# Shaping a minibinder for a mycobacterial single-stranded DNA-binding protein

A tryptophan is the largest side chain in our target site, a surface of strands and loops on the SSB domain of single-stranded DNA-binding protein from Mycobacterium tuberculosis. Facing this surface is a 71-residue minibinder with two helices. All structures and binding effects described here are computed, and none is measured.

Target sequence: MAGDTTITIVGNLTADPELRFTPSGAAVANFTVASTPRIYDRQTGEWKDGEALFLRCNIWREAAENVAESLTRGARVIVSGRLKQRSFETREGEKRTVIEVEVDEIGPSL

Starting binder sequence: SSELEELLQQYEQMLAQYAQIARAFEQFIAQRRSSGEGSPEEIEAAEEQLRDIRAFEKERREFYEEKLRNA

Predicted structure:
Amino acid sequence: MAGDTTITIVGNLTADPELRFTPSGAAVANFTVASTPRIYDRQTGEWKDGEALFLRCNIWREAAENVAESLTRGARVIVSGRLKQRSFETREGEKRTVIEVEVDEIGPSL
Amino acid sequence: SSELEELLQQYEQMLAQYAQIARAFEQFIAQRRSSGEGSPEEIEAAEEQLRDIRAFEKERREFYEEKLRNA
């Protein structure tokens, strides 16, 4: 579809999802997924977490409420969605633009 | 060993994920540039994120290739 760029990521929630409601009453949940590879350390013989790739995610409406109720920090998930621009203003008044994932589907990764 | 094979398989899957993420950001940027509808700020943000993703992907790929050479 024109204008839509899809992405799929597997990883872990960095914190509990943040549930919020718009003035119109629509629910949105914000969360970040960390894709952290496990690296085998031959010196110690143990698995270690490597450096993580972070992607911010937003999910809307009934799914947002379900995510906030059912998922917590550390939950491992598969996320499928679309890349979207989000602009906001910092507390210092600076405008920032980031590319986030608007989630279409999310589920536990087993 | 079977543990090493499983490790490499998991690592290959993770590297494929990072490459797919990078490709998604490339497509996002290309679409905005070709359409003329992307703002400079949107494209710049996506390009910055893509640079970080590519550096991460490269580091992981080099790590994997080194393990194969030393196996």

Each design modifies the best design so far, and all substitutions are in the binder.

## Gln20→Ile and Ala46→Ile

Q: Gln20, in helix 1, hydrogen-bonds to the backbone of target Thr8, while Ala46, in helix 2, rests on target Ile99. What happens if both become isoleucine?

A: Predicted binding is reduced. Ile46 reaches target Gln85, Thr97 and Ile99, but Ile20 only grazes the surface, and binder Gln17 and Tyr18 lose their hydrogen bonds to target Ser35. The lost bonds may outweigh the added packing.

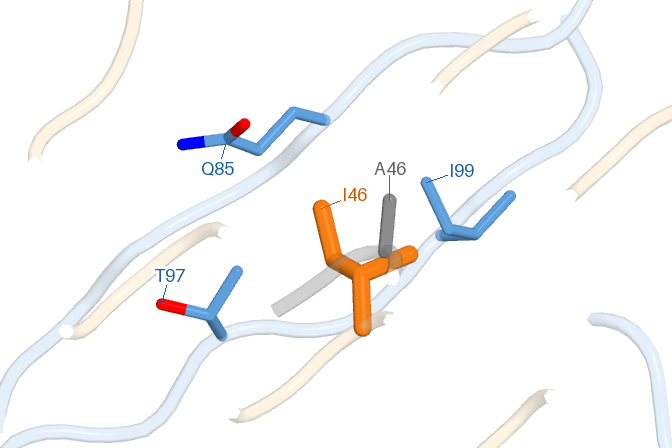
Ala46→Ile beside target Gln85, Thr97 and Ile99, with the old side chain gray, the new one orange and target residues blue. The close-ups each come from a single predicted structure, whose polar contacts are dashed; some don't hold up in repeat predictions, and the text doesn't count them.

## Phe25→Tyr and Phe28→Tyr

Q: These helix 1 rings share target Leu83 and Ile99, with Phe25 also touching Leu55 and Phe28 touching Thr5. How do two tyrosines fare?

A: The design ranks far worse and cannot be placed reliably on the target. Burying hydroxyls against hydrophobic side chains may be costly, though neither substitution is tested alone.

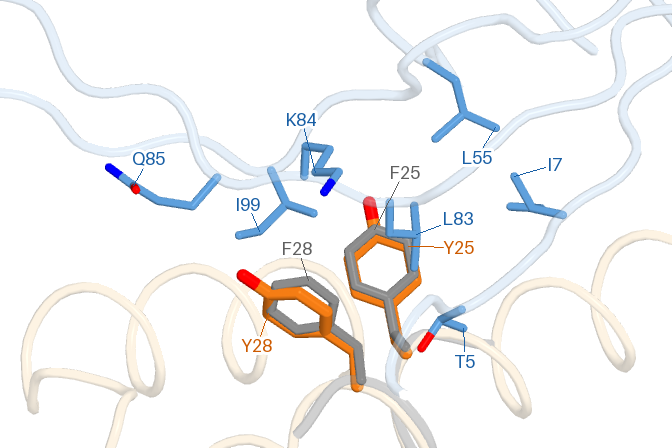
Phe25→Tyr and Phe28→Tyr near target Leu55, Leu83 and Ile99.

## Glu3→Leu and Lys67→Gln

Q: Glu3, early in helix 1, has no steady partner, and Lys67, late in helix 2, lies near target Arg42. What do leucine and glutamine do here?

A: They come out ahead in the prediction, and both are carried forward. Leu3 touches target Tyr40, while Gln67 hydrogen-bonds to that residue's backbone and to target Arg42. Relieving repulsion between two positive charges is a plausible reason, although Leu3 may contribute.

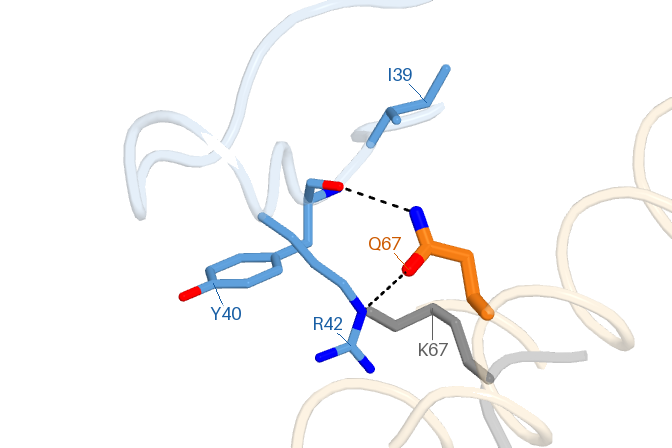
Lys67→Gln beside target Ile39, Tyr40 and Arg42.

## Gln17→Asn

Q: Gln17, in helix 1, hydrogen-bonds to the target at Ser35 and the Val10 backbone. Does shortening it to asparagine matter?

A: Predicted binding is essentially unchanged, so Gln17 stays. Asn17 keeps only the Ser35 bond, suggesting that the other is dispensable or offset elsewhere.

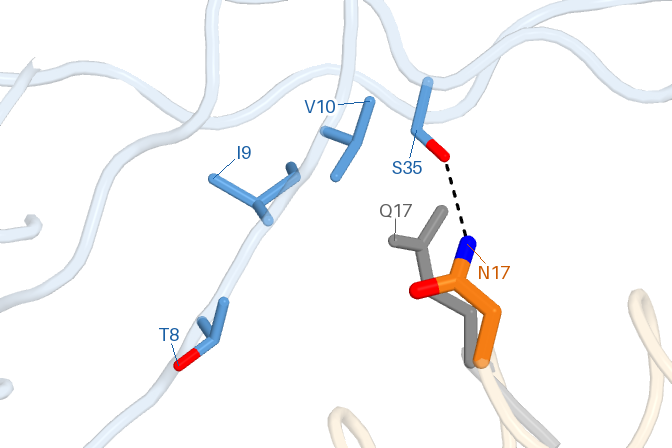
Gln17→Asn near target Val10 and Ser35.

## Tyr18→Leu

Q: Tyr18, in helix 1, lies against target Leu53 and hydrogen-bonds to the backbone of target Ser35. How does leucine compare?

A: This design is predicted to bind more weakly. Leu18 still meets Leu53, but its side chain cannot hydrogen-bond. The position probably benefits from having both a ring for packing and a polar tip.

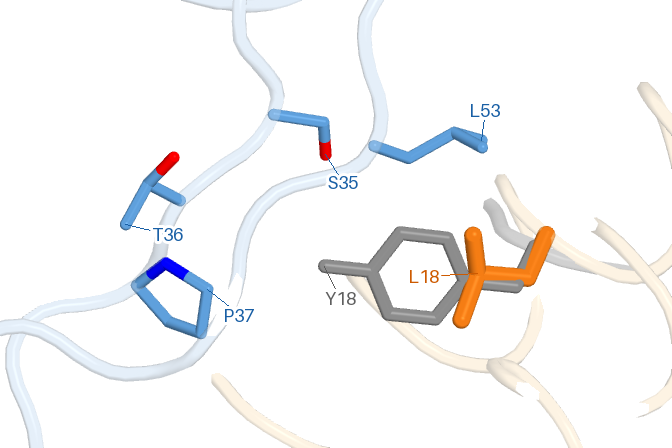
Tyr18→Leu with target Ser35 and Leu53.

## Arg32→Leu and Glu59→Arg

Q: Arg32, in helix 1, brushes target Gln85, and Glu59, in helix 2, sits near the likewise negative target Glu51. What follows from leucine at 32 and arginine at 59?

A: The ranking hardly moves, and neither is kept. Leu32 touches target Ala2, and Arg59 forms a salt bridge with Glu51. These contacts look favorable and do not explain the tie.

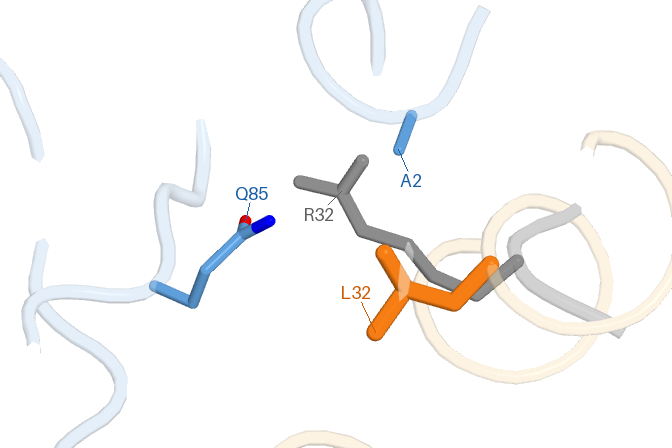
Arg32→Leu with target Ala2 and Gln85.

## Phe28→Gln and Arg60→Leu

Q: Phe28 covers target Thr5, Leu83 and Ile99, while Arg60, in helix 2, leans on target Pro37. What if they become glutamine and leucine?

A: The pair falls far behind in the prediction, leaving the binder's position uncertain. An amide may be a poor replacement for a ring on this hydrophobic patch, but Leu60 could share the blame.

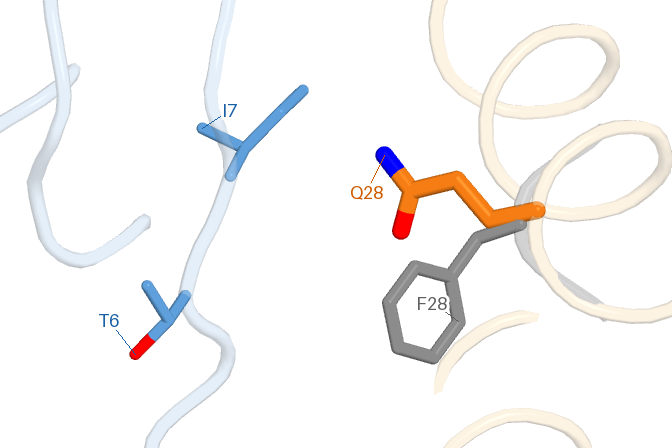
Phe28→Gln near target Thr6 and Ile7, with the old binder overlaid on the new pose.

## Ala24→Phe and Phe28→Asn

Q: Ala24 touches target Ile7, one helical turn from where Phe28 meets target Thr5, Leu83 and Ile99. What comes of placing the ring at 24 and asparagine at 28?

A: Predicted binding is greatly reduced, and no dependable arrangement emerges. The new ring may crowd Ile7, the old ring may be missed, or both.

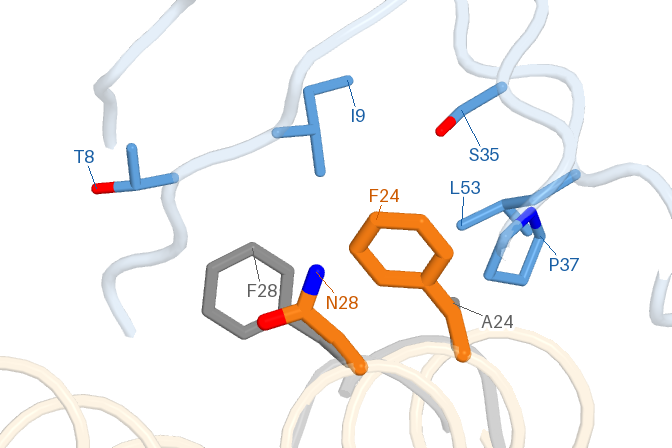
Ala24→Phe and Phe28→Asn near target Ile9, Ser35 and Leu53, with the old binder overlaid on the new pose.

## Phe28→Leu and Phe56→Leu

Q: Phe28 occupies the target's Leu83 patch, and Phe56, in helix 2, spans target Pro37, Glu51, Ala52 and Leu53. How does leucine serve at both positions?

A: The result is expected to be a much weaker binder, with no trustworthy placement. Leucine is hydrophobic but lacks a broad, flat face, so shape may matter at one or both sites.

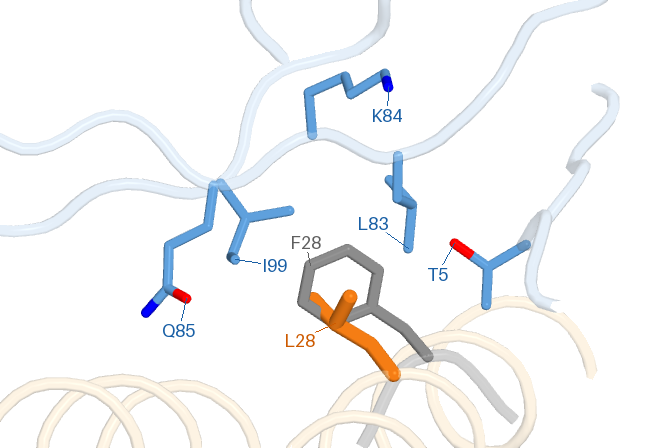
Phe28→Leu beside target Thr5, Leu83 and Ile99.

## Gln20→Tyr and Phe28→Val

Q: Gln20 meets the target at Ile7 and the Thr8 backbone, and Phe28 at Thr5, Leu83 and Ile99. What about tyrosine at 20 with valine at 28?

A: The design ranks about level and is not adopted. Tyr20 preserves the packing and backbone hydrogen bond, and Val28 keeps all three partners. A ring at 28 thus appears dispensable in this combination, though Tyr20 might be compensating.

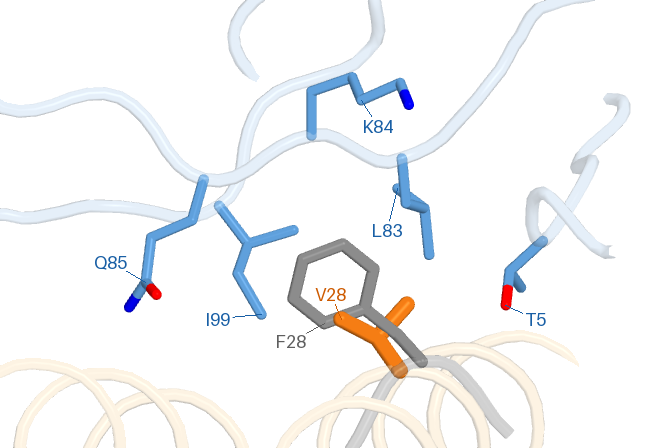
Phe28→Val with target Thr5, Leu83 and Ile99.

## Ile21→Met

Q: Ile21, in helix 1, nestles among target Ile7, Leu53 and Leu55. What does methionine change?

A: It comes out behind in the prediction. Met21 retains Ile7 and Leu53 but loses Leu55. A compact, branched side chain probably fits this cluster better than a long, flexible one.

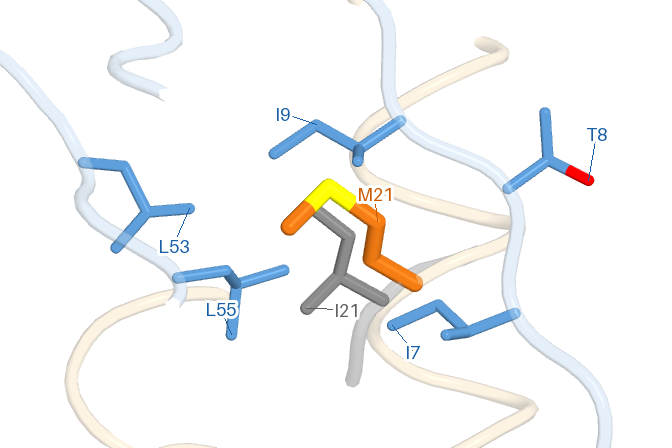
Ile21→Met among target Ile7, Leu53 and Leu55.

## Phe28→Ile and Asn70→Asp

Q: Phe28 contacts target Thr5, Leu83 and Ile99, while the backbone of Asn70, at the end of helix 2, hydrogen-bonds to target Arg42. How do isoleucine and aspartate compare?

A: They rank far worse, and the modelled complex is unreliable. With no contacts to interpret, the contrast with the similar valine at 28 remains unexplained; the accompanying substitutions may matter.

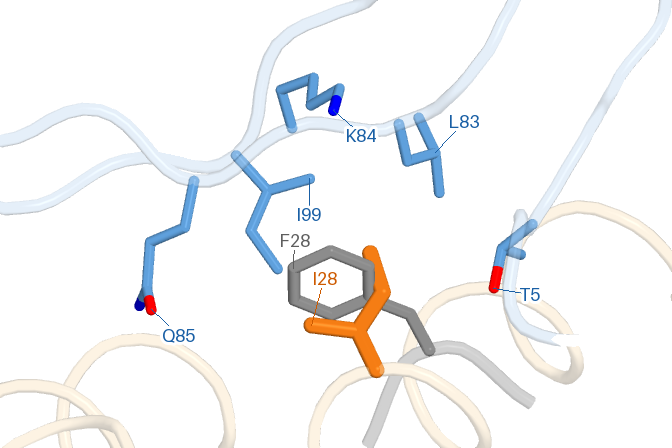
Phe28→Ile near target Thr5, Leu83 and Ile99.

## Gln67→Leu

Q: Gln67 hydrogen-bonds to the target's Arg42 and Tyr40 backbone. What happens with leucine there?

A: Predicted binding stays about the same, and glutamine remains. Leu67 instead lies against target Tyr40 and Trp47. Avoiding a positive charge here may count for more than any particular hydrogen bond.

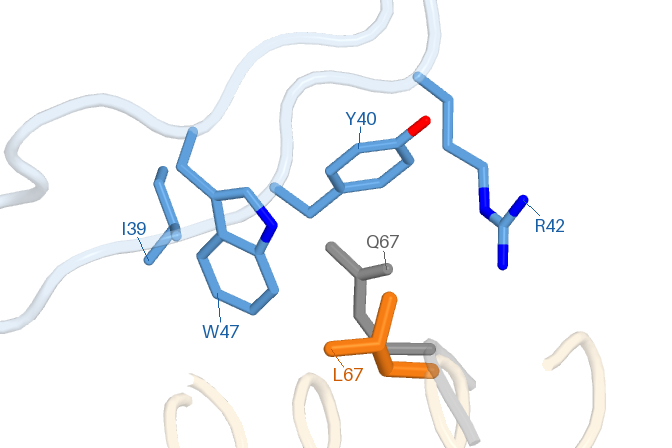
Gln67→Leu with target Tyr40, Arg42 and Trp47.

## Phe28→Glu and Phe63→Gln

Q: Phe28 lies over target Thr5, Leu83 and Ile99, and Phe63, in helix 2, over target Ile39. What do glutamate and glutamine bring?

A: This design probably ranks worse and is set aside. Glu28 hydrogen-bonds to Thr5 and touches Leu83 but leaves Ile99, while Gln63 keeps Ile39. Poorer hydrophobic coverage could account for a decline.

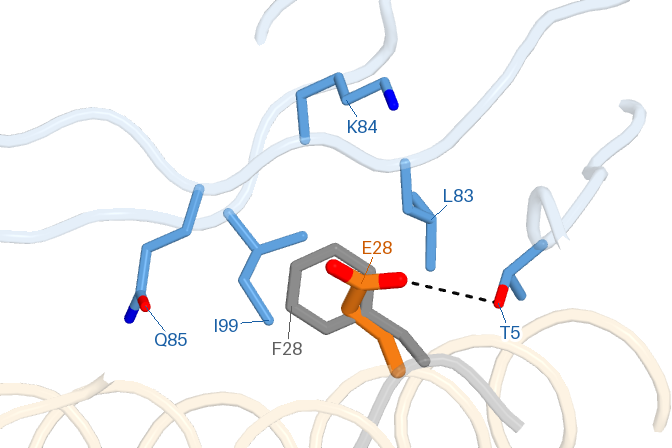
Phe28→Glu beside target Thr5, Leu83 and Ile99.

## Gly38→Ser and Arg60→Tyr

Q: Gly38, in the binder's loop, makes no lasting target contact, and Arg60 rests on target Pro37. What if they become serine and tyrosine?

A: The design is predicted to bind more tightly and becomes the best design so far. Tyr60 still meets Pro37, and Ser38 finds no steady partner. Aromatic rings often stack well on proline, and serine might restrain the loop, but their effects cannot be separated.

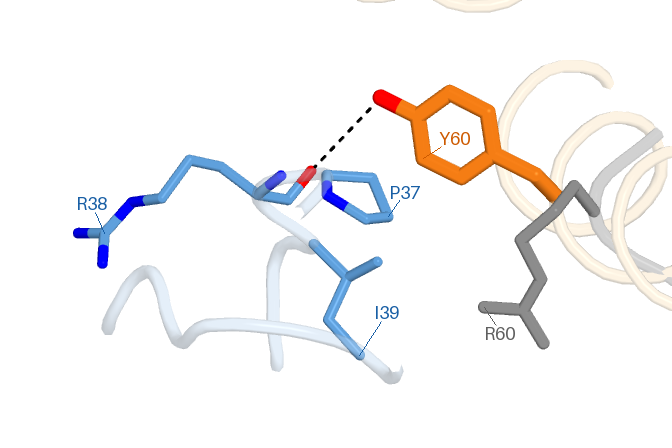
Arg60→Tyr with target Pro37, Arg38 and Ile39.

## Tyr18→Met and Gln49→Met

Q: Tyr18 hydrogen-bonds to target Ser35 and touches target Leu53. Gln49, in helix 2, lies against target Ile99 and hydrogen-bonds to its backbone. How do two methionines fare?

A: Predicted binding is sharply reduced, with no clear docking position. Methionine cannot donate a side-chain hydrogen bond, so the binder may lose an anchor on each helix.

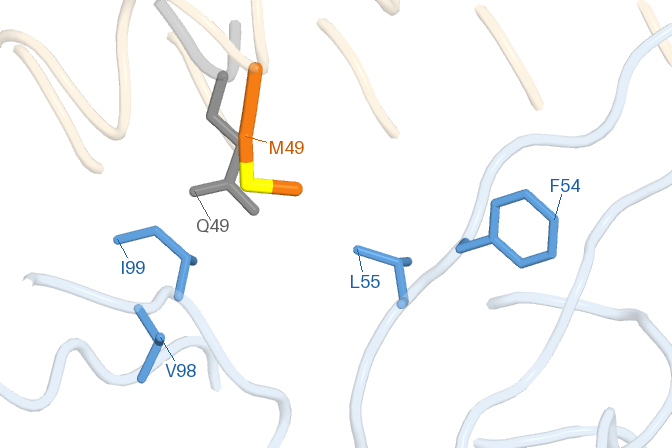
Gln49→Met near target Leu55, Val98 and Ile99.

## Gln27→Lys and Gln67→Asp

Q: Gln27, in helix 1, touches target Thr5, and Gln67 hydrogen-bonds to target Arg42. What is the effect of lysine at 27 and aspartate at 67?

A: The prediction is roughly a draw, so both glutamines stay. Lys27 keeps Thr5, and Asp67 forms a salt bridge with Arg42. The cost of stripping water from the charges may offset their attraction.

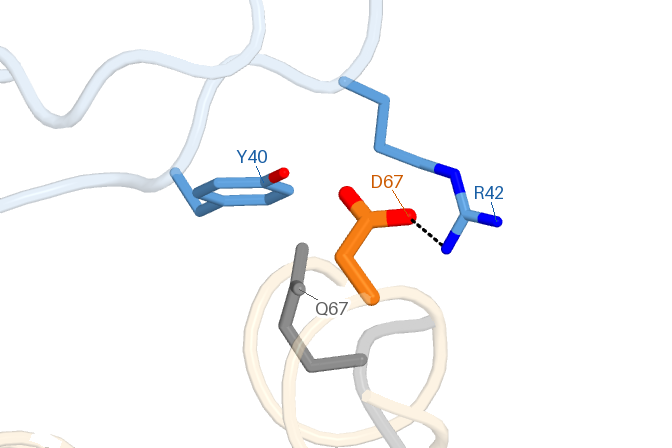
Gln67→Asp beside target Tyr40 and Arg42.

## Met14→Tyr

Q: Met14, in helix 1, sits against target Pro37. What does tyrosine do in its place?

A: Predicted binding is slightly improved, and the substitution is kept. Tyr14 lies against target Thr36 and Pro37 and hydrogen-bonds to the Thr36 backbone. The small gain likely comes from adding a polar anchor while extending the packing.

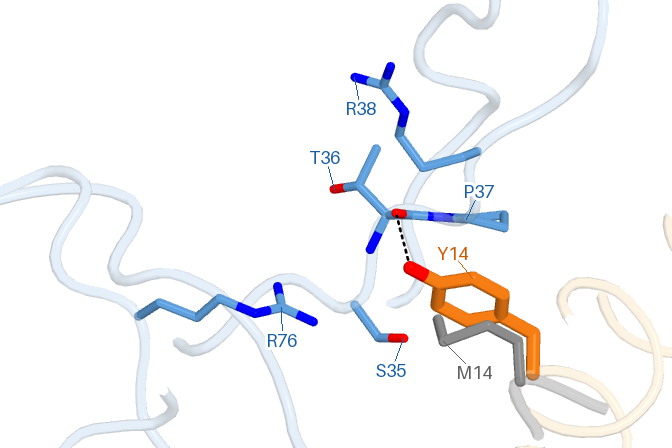
Met14→Tyr with target Thr36 and Pro37.

## Phe25→Val and Ile53→Phe

Q: Phe25 covers target Leu55, Leu83 and Ile99, whereas binder Ile53, in helix 2, only skims target Leu53. What happens with valine at 25 and phenylalanine at 53?

A: Predicted binding is about unchanged, and neither is retained. Val25 scarcely reaches the target, while binder Phe53 settles on target Leu53 and Leu55. Bulk added on one helix may make up for bulk removed from the other.

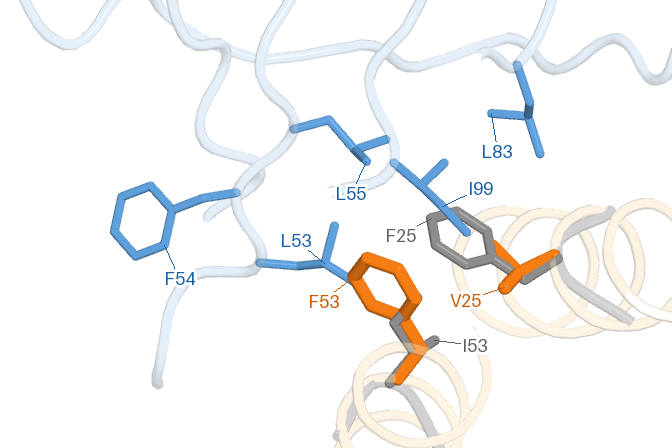
Phe25→Val and Ile53→Phe near target Leu53, Leu55, Leu83 and Ile99.

## The design and its target

The best design overall combines Glu3→Leu, Met14→Tyr, Gly38→Ser, Arg60→Tyr and Lys67→Gln, and it comes out far ahead of the starting binder in the prediction.

Final sequence: SSLLEELLQQYEQYLAQYAQIARAFEQFIAQRRSSGESSPEEIEAAEEQLRDIRAFEKEYREFYEEQLRNA

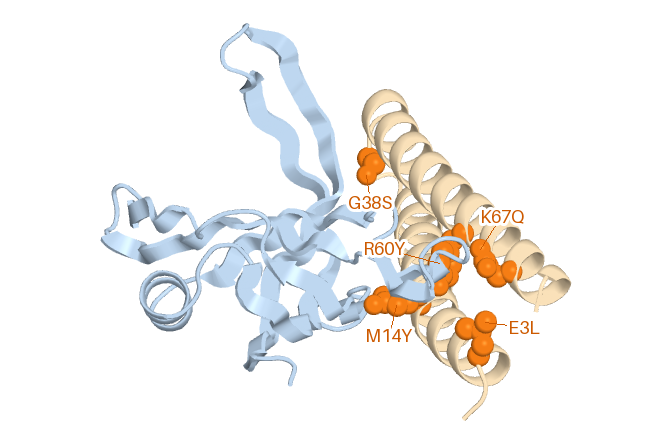
The final complex, with the target pale blue, the binder pale orange and side chains that differ from the start as orange spheres.

The predictions favor a hydrophobic center, with binder Ile21, Phe25, Phe28 and Phe56 covering target Ile9, Leu53, Leu55, Leu83 and Ile99. Isoleucine is preferred to methionine at 21. Phenylalanine is the safest choice at 28, although every replacement comes with a second substitution and the valine design holds level.

Around that center, they favor side chains that both pack and hydrogen-bond: binder Tyr14, Tyr18, Gln20 and Gln49 reach target Thr36, Ser35, Thr8 and Ile99, respectively. Binder Tyr60 appears to suit target Pro37 and Ile39, while position 67 accepts glutamine, leucine or aspartate about equally.

The predictions argue against giving up the hydrogen bonds at binder positions 18, 20 and 49, against adding hydroxyls to both Phe25 and Phe28, and probably against a positive charge beside target Arg42. Designs that add salt bridges show no clear predicted gain, so fitted hydrophobic packing bordered by hydrogen bonds looks the better guide.